Q: What surface does this minibinder cover on the transcription antitermination protein NusB, from Pseudomonadota?

The target is: MTETPHRRPRRGRSASRELALQALYQWQLGGQRGQDVLLEFLAERMTPAADTEFFKELVMQVTERSAELDAVLGEFSDRPTAQLDPVEHGVLLIGLYELAHRVEIPWRVVINEAVDLCRRYGGSDSHRFVNALLDRAARRYRALETGAAG

The starting binder is: DEEEEAEEIIERIIKLIKFLNKIRKELREDGGDEGDELIAIIQSSIRDLAFILFYLKFFIRKRRREREEEEEQ

Computed backbone of the complex, before any changes:
Amino acid sequence: MTETPHRRPRRGRSASRELALQALYQWQLGGQRGQDVLLEFLAERMTPAADTEFFKELVMQVTERSAELDAVLGEFSDRPTAQLDPVEHGVLLIGLYELAHRVEIPWRVVINEAVDLCRRYGGSDSHRFVNALLDRAARRYRALETGAAG
Amino acid sequence: DEEEEAEEIIERIIKLIKFLNKIRKELREDGGDEGDELIAIIQSSIRDLAFILFYLKFFIRKRRREREEEEEQ
């Protein structure tokens, strides 16, 4: 598989987010528990490039918190979360989790990673939708970092 | 066009996955040993279809970007 021009291979946490998106896509469609999807990926689909512990965290925390994260998405989305494309939905769940619970990861990094996933896997305007939604969420979760508290 | 055909195929695969999930749930309610083996096959098929669907979206998006770049030249 060849890269697009001007894109680097995904490594570390970026690769973990990409693999987590794939796992969450399967989770959304397949009716399995998040834990069962995680175990399958650990056994059969891991790549050496990915940060395994970050991948495990994303899959387990997002699937365990999905009701909480979907409630937050519902506050910012003009569509019911059940109607979101599974790629967009998975990207948003990962992004919201990171904004809320991994505060040491800069909010711009979280949003940039989410936009990159949408450009690779989403529809034509997915990255704009995801960027706008996560920008609003960052103003909530990262008020001091974003300047929204002023 | 080619993108519209790809989107239609994606929708058909999603419908197949939903149908397989329905059948799996019905078989689990019936509770036979033969049902258990078929349930495992259906679960494996759903996993493979979801994997294919994820990468199908990736390849379709990549081809569209490549086509758009060629038309701009």

A: Two binder helices cover a mostly helical patch, including the target's Gln22, Tyr25, Gln26 and Leu29, with Arg120 and Tyr121 alongside and charged residues such as Glu40, Arg45 and Asp85 nearby. All structures and binding effects here are computed, not measured.

Q: The starting design is the first incumbent, the one to beat. Round one changes its Ala50, on the second helix against the target's Gln26, to Thr. What happens?

A: It is predicted to bind about as well. Thr reaches the target's Leu29 too, while binder Arg64 loses a hydrogen bond to target Ser124. Ala stays.

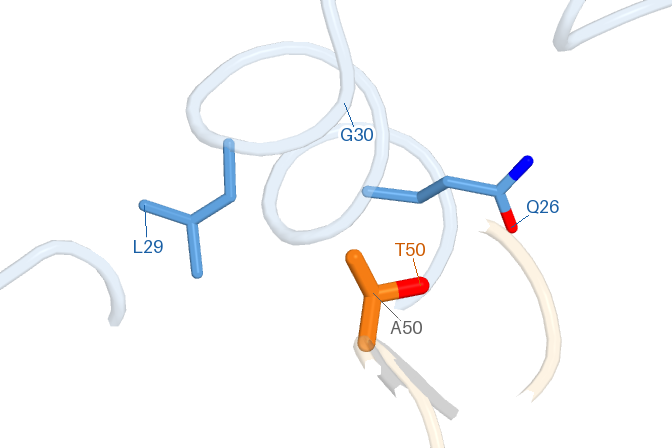
Ala50 to Thr, with the old side chain gray, the new one orange, and the target's Gln26, Leu29 and Gly30 blue. In every panel, a dashed line is a polar contact in that particular model; the text counts only contacts that most of the models share.

Q: What about Lys18 to Arg, on the first helix, where Lys has no lasting target contact?

A: Predicted binding is essentially unchanged. Arg finds no partner either, which probably explains it.

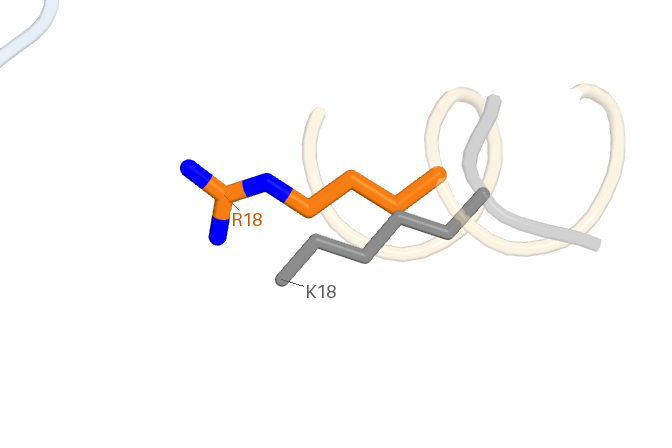
Lys18 to Arg, with no target residue near enough to draw.

Q: Arg24, on that same helix, hydrogen-bonds to the backbone of target Gly30. What does Arg24 to Glu do?

A: The variant is predicted to bind much like the incumbent. Glu makes no stable contact, so that bond seems dispensable.

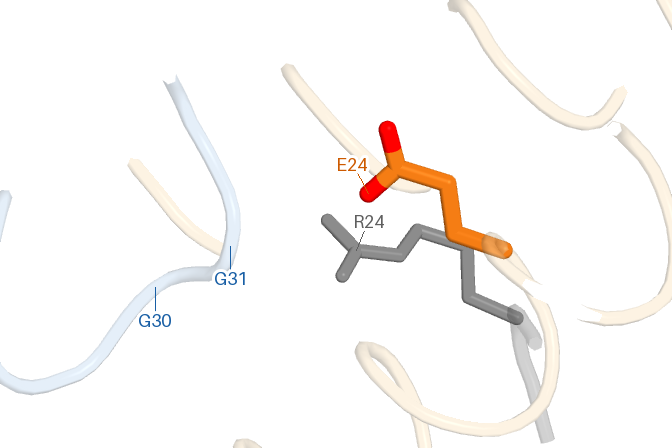
Arg24 to Glu, beside the target's Gly30 and Gly31.

Q: And Arg24 to Leu, replacing the same hydrogen-bond donor?

A: The prediction is again level. Leu does not engage the target, and contact changes elsewhere bring no net benefit. Arg stays.

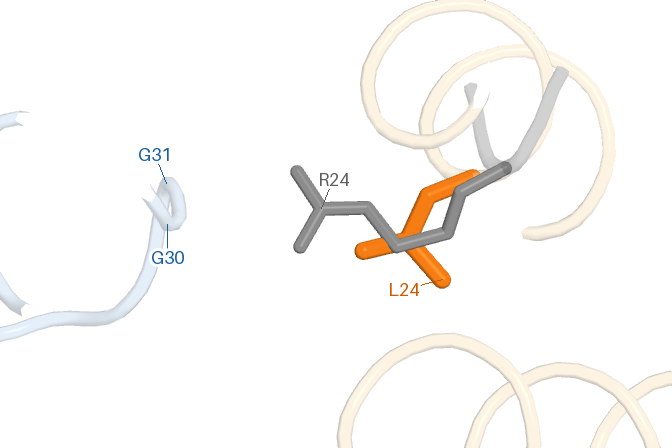
Arg24 to Leu, beside the target's Gly30 and Gly31.

Q: Next come Asn21 to Asp, Ala50 to Lys, Phe54 to Leu and Phe58 to Glu. On the target, the Asn bonds to Leu29's backbone, the Ala meets Gln26, the first Phe lies against Leu21, Gln22, Tyr25 and Tyr121, and the second against Arg120 and Tyr121. The result?

A: This design is predicted to bind far worse, and cannot be placed reliably on NusB. Removing two aromatic rings while adding charges plausibly disrupts the interface's core, though no single mutation can be blamed.

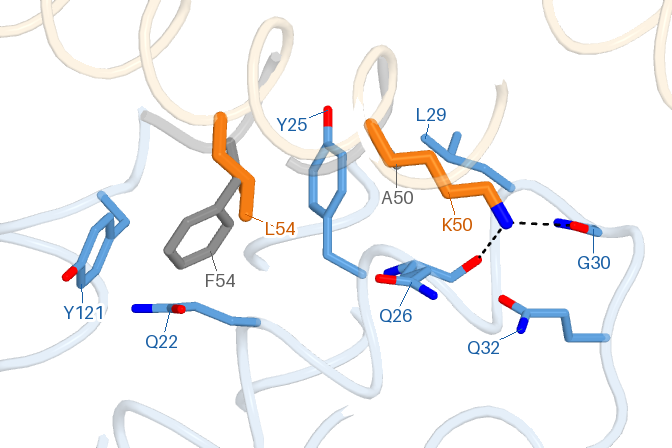
Phe54 to Leu and Ala50 to Lys, with target residues including Gln22, Tyr25, Gln26 and Tyr121.

Q: Binder Lys62, late in the second helix, hydrogen-bonds to target Thr2. How does Lys62 to Gln fare?

A: It is predicted to bind no better or worse. The link disappears, but a bond to a probably mobile chain end may be worth little.

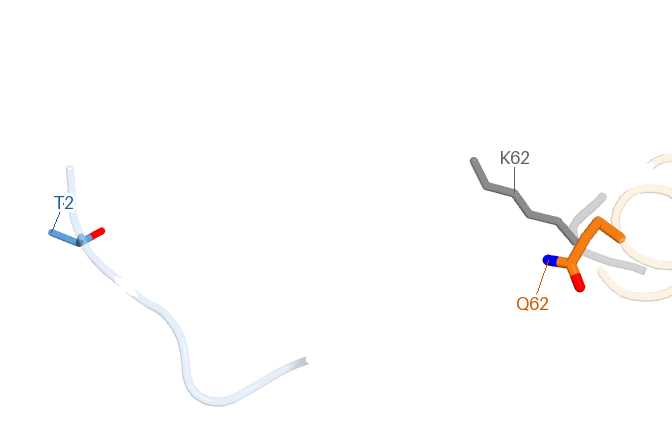
Lys62 to Gln, near the target's Thr2.

Q: What of Leu53 to Ala, where the second helix rests on the target's Tyr25?

A: That design is predicted to bind far better and becomes the incumbent. Ala still touches Tyr25, and binder Ile14 now reaches target Leu29, although binder Arg64 loses its bond to target Ser124. The smaller side chain may let both helices settle more snugly.

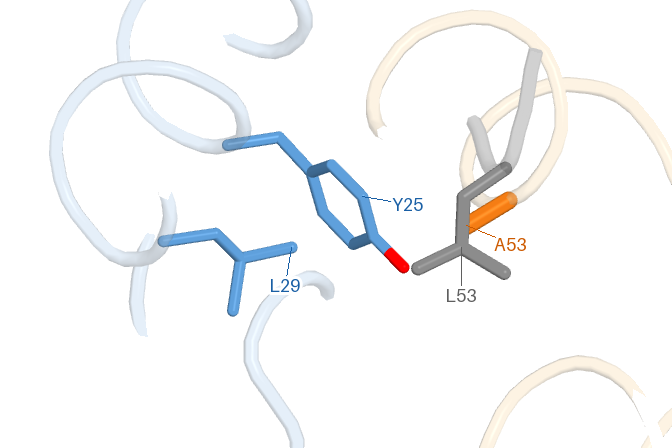
Leu53 to Ala, facing the target's Tyr25 and Leu29.

Q: Now take Ile10 to Tyr, Ala50 to Met, Phe54 to Ile and Arg61 to Thr. In order, the old residues graze target Tyr25, meet Gln26, fill the patch around Tyr25 and Tyr121, and bond to Gly122's backbone. What follows?

A: Predicted binding is far worse, with no dependable arrangement of the complex. Crowding at binder position 50 or losing the ring at 54 could be responsible, but their effects are not separated.

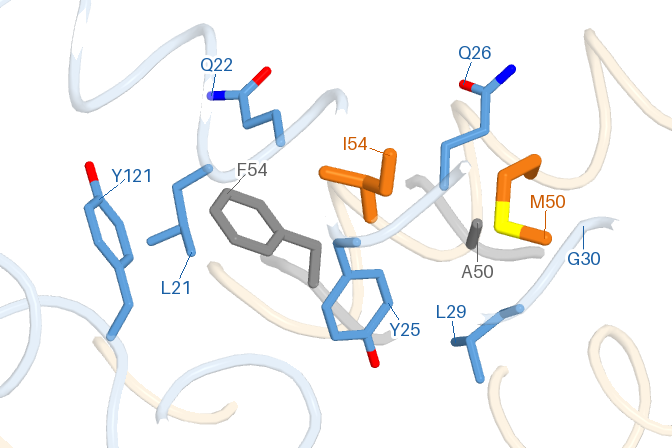
Phe54 to Ile and Ala50 to Met, with target residues including Leu21, Tyr25, Gln26 and Tyr121.

Q: Arg47, on the binder's second helix, leans on target Gln26 and forms a salt bridge with Glu40. What about Arg47 to Gly?

A: It is predicted to bind better, and joins Ala53 in the incumbent. Gly hardly contacts the target, but the binder shifts: its Asp48 pairs with target Arg45, its Lys57 meets Tyr25, and its Asn21 trades the Leu29 bond for contact with Gly31. Removing a long side chain apparently allows a fit worth more than the old salt bridge.

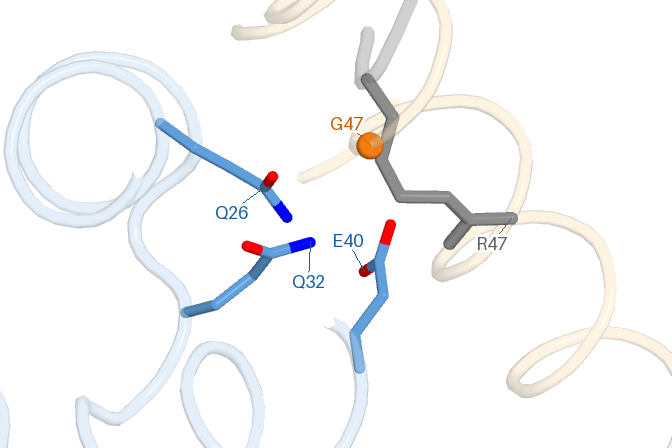
Arg47 to Gly, near the target's Gln26, Gln32 and Glu40.

Q: The next round combines Ile14 to Asn, Lys22 to Arg, Lys57 to Arg and Phe58 to Tyr. Ile14 touches target Leu29, Lys22 has no regular partner, Lys57 meets target Tyr25 and Asp85, and Phe58 meets target Arg120 and Tyr121. Any change?

A: It is predicted to bind about equally, so none is kept. Those contacts survive, while Asn14 adds a hydrogen bond to target Tyr25 and Arg57 reaches target Val87 and Tyr121. Binder Arg61 loses salt bridges to target Asp85 and Glu88, perhaps offsetting the gains.

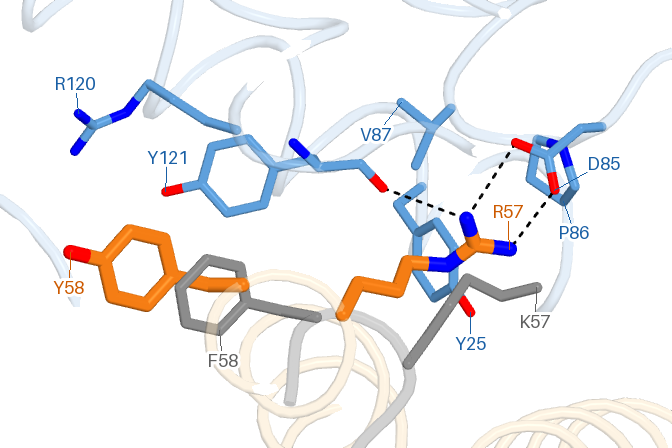
Lys57 to Arg and Phe58 to Tyr, with target residues including Tyr25, Asp85, Arg120 and Tyr121.

Q: Consider Asn21 to Asp, Arg28 to Phe, Phe54 to Leu and Phe58 to Tyr. Asn21 contacts target Gly30 and Gly31, Arg28 sits near the target's like-charged Arg33, and both rings touch target Tyr121 and its surroundings. How does that go?

A: The set is predicted to bind worse. Asp21 keeps only target Gly30, Phe28 finds no partner, and Tyr58 preserves the old contacts. Leu54 loses target Leu21 and Val87, and binder Tyr55 releases target Gln22. Poorer filling around position 54 is one plausible cause.

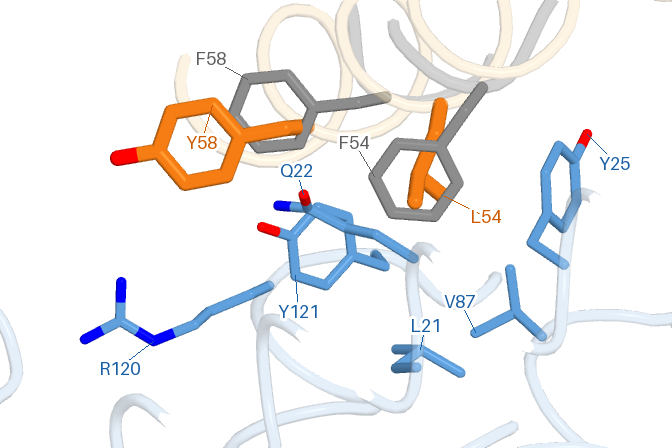
Phe54 to Leu and Phe58 to Tyr, with target residues including Leu21, Tyr25, Val87 and Tyr121.

Q: Ala50 to Thr returns, with Ala still against target Gln26. What happens on this incumbent?

A: This time it is predicted to bind worse, despite a new hydrogen bond to Gln26. The contacts do not explain the drop; possibly the shifted binder leaves less room for a branched side chain than the starting design does.

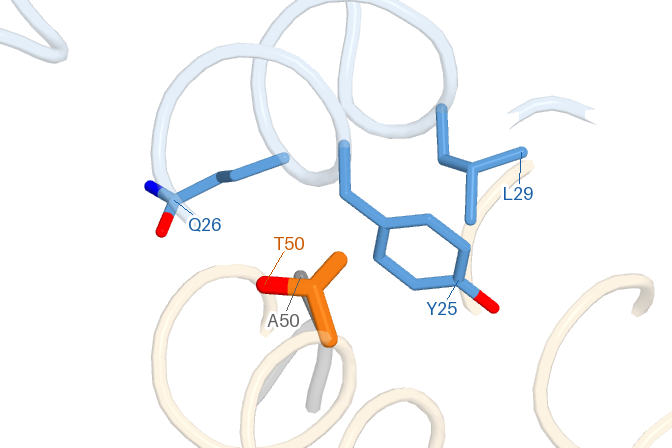
Ala50 to Thr, beside the target's Tyr25, Gln26 and Leu29.

Q: What about Arg24 to Leu, Gly47 to Ala, Ala53 to Leu and Phe58 to His? On the target, the old residues respectively bond to Gly31's backbone, skim Gln26, Glu40 and Arg45, touch Tyr25, and cover Arg120 and Tyr121.

A: The combination is predicted to bind far worse. Leu24 loses its bond, Ala47 stays marginal, and His58 touches target Tyr121 while bonding to Arg120's backbone. Leu53 still meets target Tyr25, but binder Ile14 and Lys57 lose target Leu29 and Tyr25, respectively. That fits bulk at 53 propping the binder away, though the other mutations may contribute.

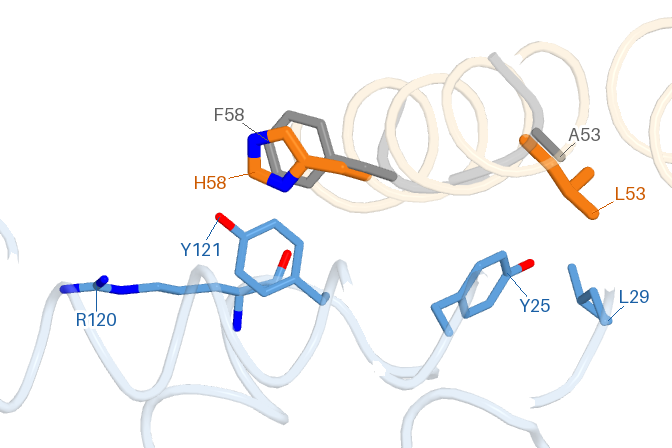
Phe58 to His and Ala53 to Leu, with the target's Tyr25, Leu29, Arg120 and Tyr121.

Q: Then come Ile14 to Asn, Phe51 to Ala, Arg61 to Ser and Arg63 to Ala. Ile14 touches target Leu29, and Phe51 target Arg45. Arg61 pairs with target Asp85 and Glu88 and contacts Tyr121 through Gly123, while Arg63 has no fixed partner. The verdict?

A: This design is predicted to bind better, and all four enter the incumbent. Asn14 keeps target Leu29 and hydrogen-bonds to Tyr25, Ala51 only brushes the target, and Ala63 remains free. Ser61 meets target Arg120, and both it and binder Arg64 bond to the backbone of target Gly122, though binder Tyr55 and Arg65 lose hydrogen bonds. Smaller side chains may ease the approach to that loop, but no mutation earns individual credit.

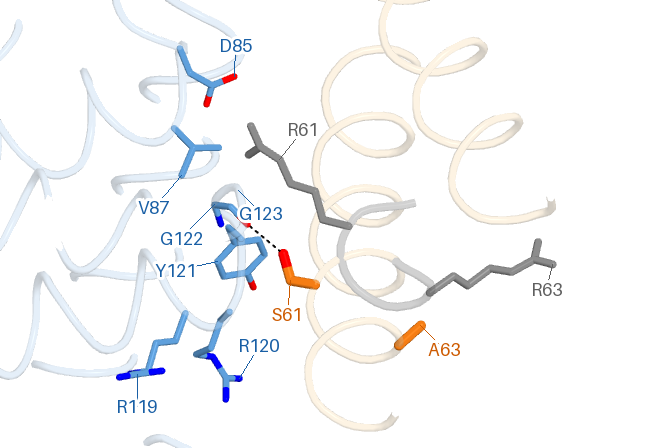
Arg61 to Ser and Arg63 to Ala, with target residues including Asp85, Arg120, Tyr121 and Gly122.

Q: How does Lys57 to Arg do alone? Lys lies against target Tyr25 and Val87 and pairs with Asp85.

A: Predicted binding holds steady, so Lys stays. Arg keeps those contacts, adds target Tyr121 and hydrogen-bonds to Tyr25. Either long, positive side chain seems sufficient.

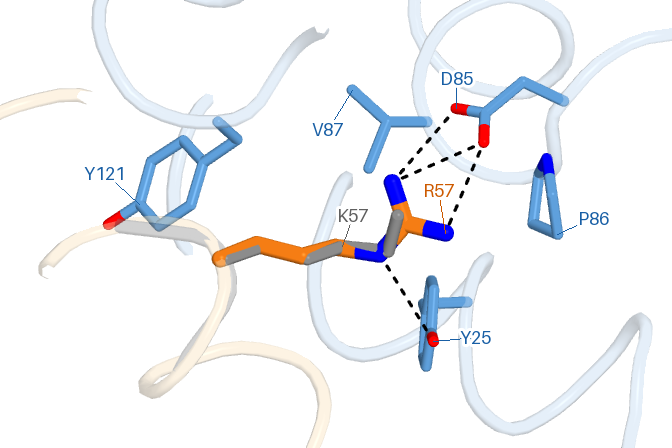
Lys57 to Arg, with target residues including Tyr25, Asp85, Val87 and Tyr121.

Q: And Phe58 to Tyr alone, where Phe covers target Arg120 and Tyr121?

A: The two are predicted to bind similarly, and Phe remains. Tyr covers the same residues, suggesting that the ring does the work and the hydroxyl adds little.

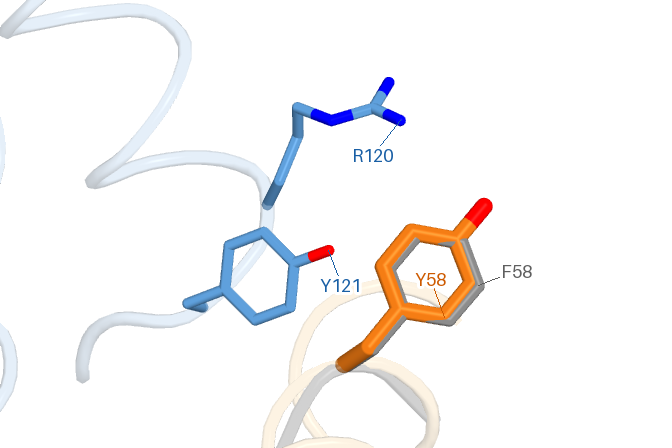
Phe58 to Tyr, against the target's Arg120 and Tyr121.

Q: Another round brings Gly47 to Leu, Ala50 to Asn, Phe54 to Tyr and Lys57 to Tyr. On the target, the Gly skims the Glu40 area, the Ala meets Gln26, the Phe contacts Leu21, Gln22, Tyr25 and Tyr121, and the Lys contacts Tyr25, Val87 and Asp85. What then?

A: It is predicted to bind far worse, and its position on NusB is too uncertain to assign contacts. Added bulk, a buried hydroxyl or the missing positive charge could each contribute.

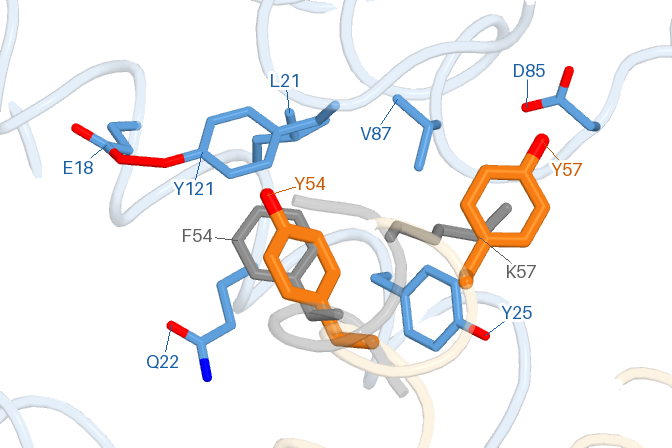
Phe54 to Tyr and Lys57 to Tyr, with target residues including Leu21, Tyr25, Asp85 and Tyr121.

Q: Asn14, on the binder's first helix, bonds to target Tyr25 and touches Leu29. What does Asn14 to Tyr give?

A: A design predicted to bind worse. Tyr keeps both interactions and also leans on Tyr25, so the contacts offer no clear explanation. The larger ring may be awkward to accommodate.

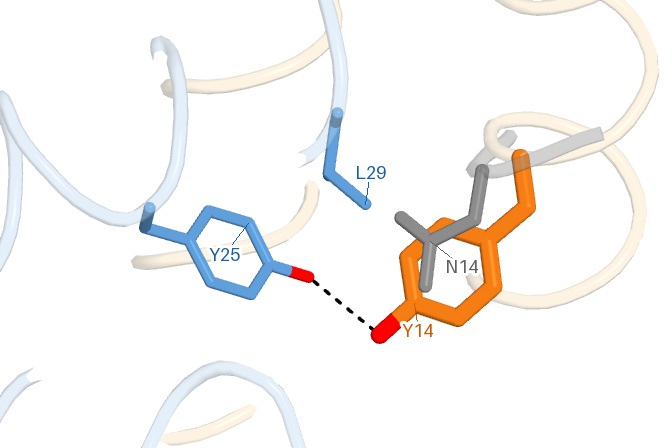
Asn14 to Tyr, beside the target's Tyr25 and Leu29.

Q: What about Asn14 to His, Lys18 to Ile, Asp48 to Ser and Phe58 to Val? On the target, the old residues respectively engage Tyr25 and Leu29, graze Leu29, pair with Arg45, and cover Arg120 and Tyr121.

A: With these, the binder is predicted to bind far worse. His14 keeps the old contacts and Ile18 holds none. Ser48 gives up the salt bridge and Val58 loses target Arg120; either loss could matter.

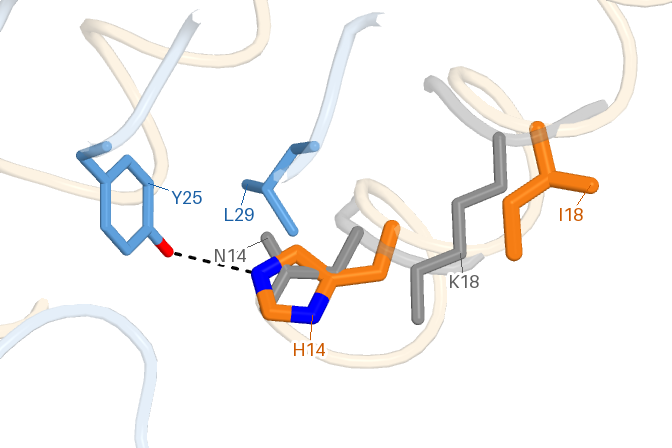
Asn14 to His and Lys18 to Ile, near the target's Tyr25 and Leu29.

Q: Which design comes out best overall?

A: The one carrying Ile14 to Asn, Arg47 to Gly, Phe51 to Ala, Leu53 to Ala, Arg61 to Ser and Arg63 to Ala. It is predicted to bind far better than the start, with a confidently modelled interface.

Its sequence is: DEEEEAEEIIERINKLIKFLNKIRKELREDGGDEGDELIAIIQSSIGDLAAIAFYLKFFISKARREREEEEEQ

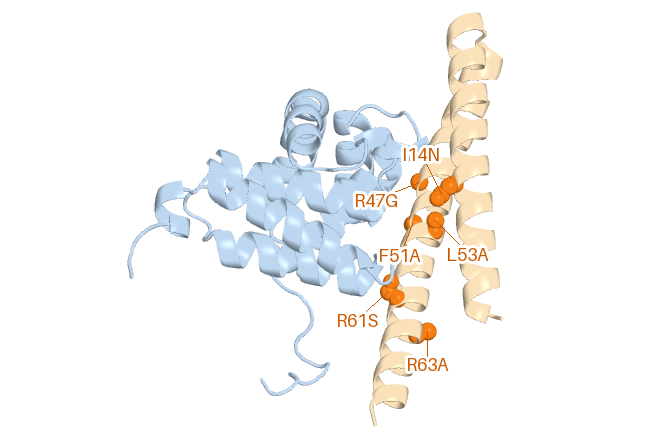
The final complex, with the target pale blue, the binder pale orange, and side chains that differ from the start as orange spheres.

Q: So what does NusB want from a binder?

A: The predictions favor an aromatic core flanked by small residues. Binder Phe54 sits among target Leu21, Gln22, Tyr25 and Tyr121, while Phe or Tyr at 58 covers target Arg120 and Tyr121. Other residues tried at those positions appear only in poorer designs, though always alongside other mutations. The clearest single gains come from Ala at 53 and Gly at 47, and with those present, Ala is preferred to Thr at 50.

Around that core, the favored binder offers Lys or Arg at 57 to target Asp85, Asp48 to target Arg45, Asn14 to target Tyr25, Ile17 to target Leu29, and Ser61 and Arg64 to the backbone of target Gly122. The starting hydrogen bonds from binder positions 24 and 62 appear optional. The predictions argue against bulk at 47, 50 and 53, Tyr at 14, and removing the core rings. On this surface, making room can help predicted binding more than adding a contact.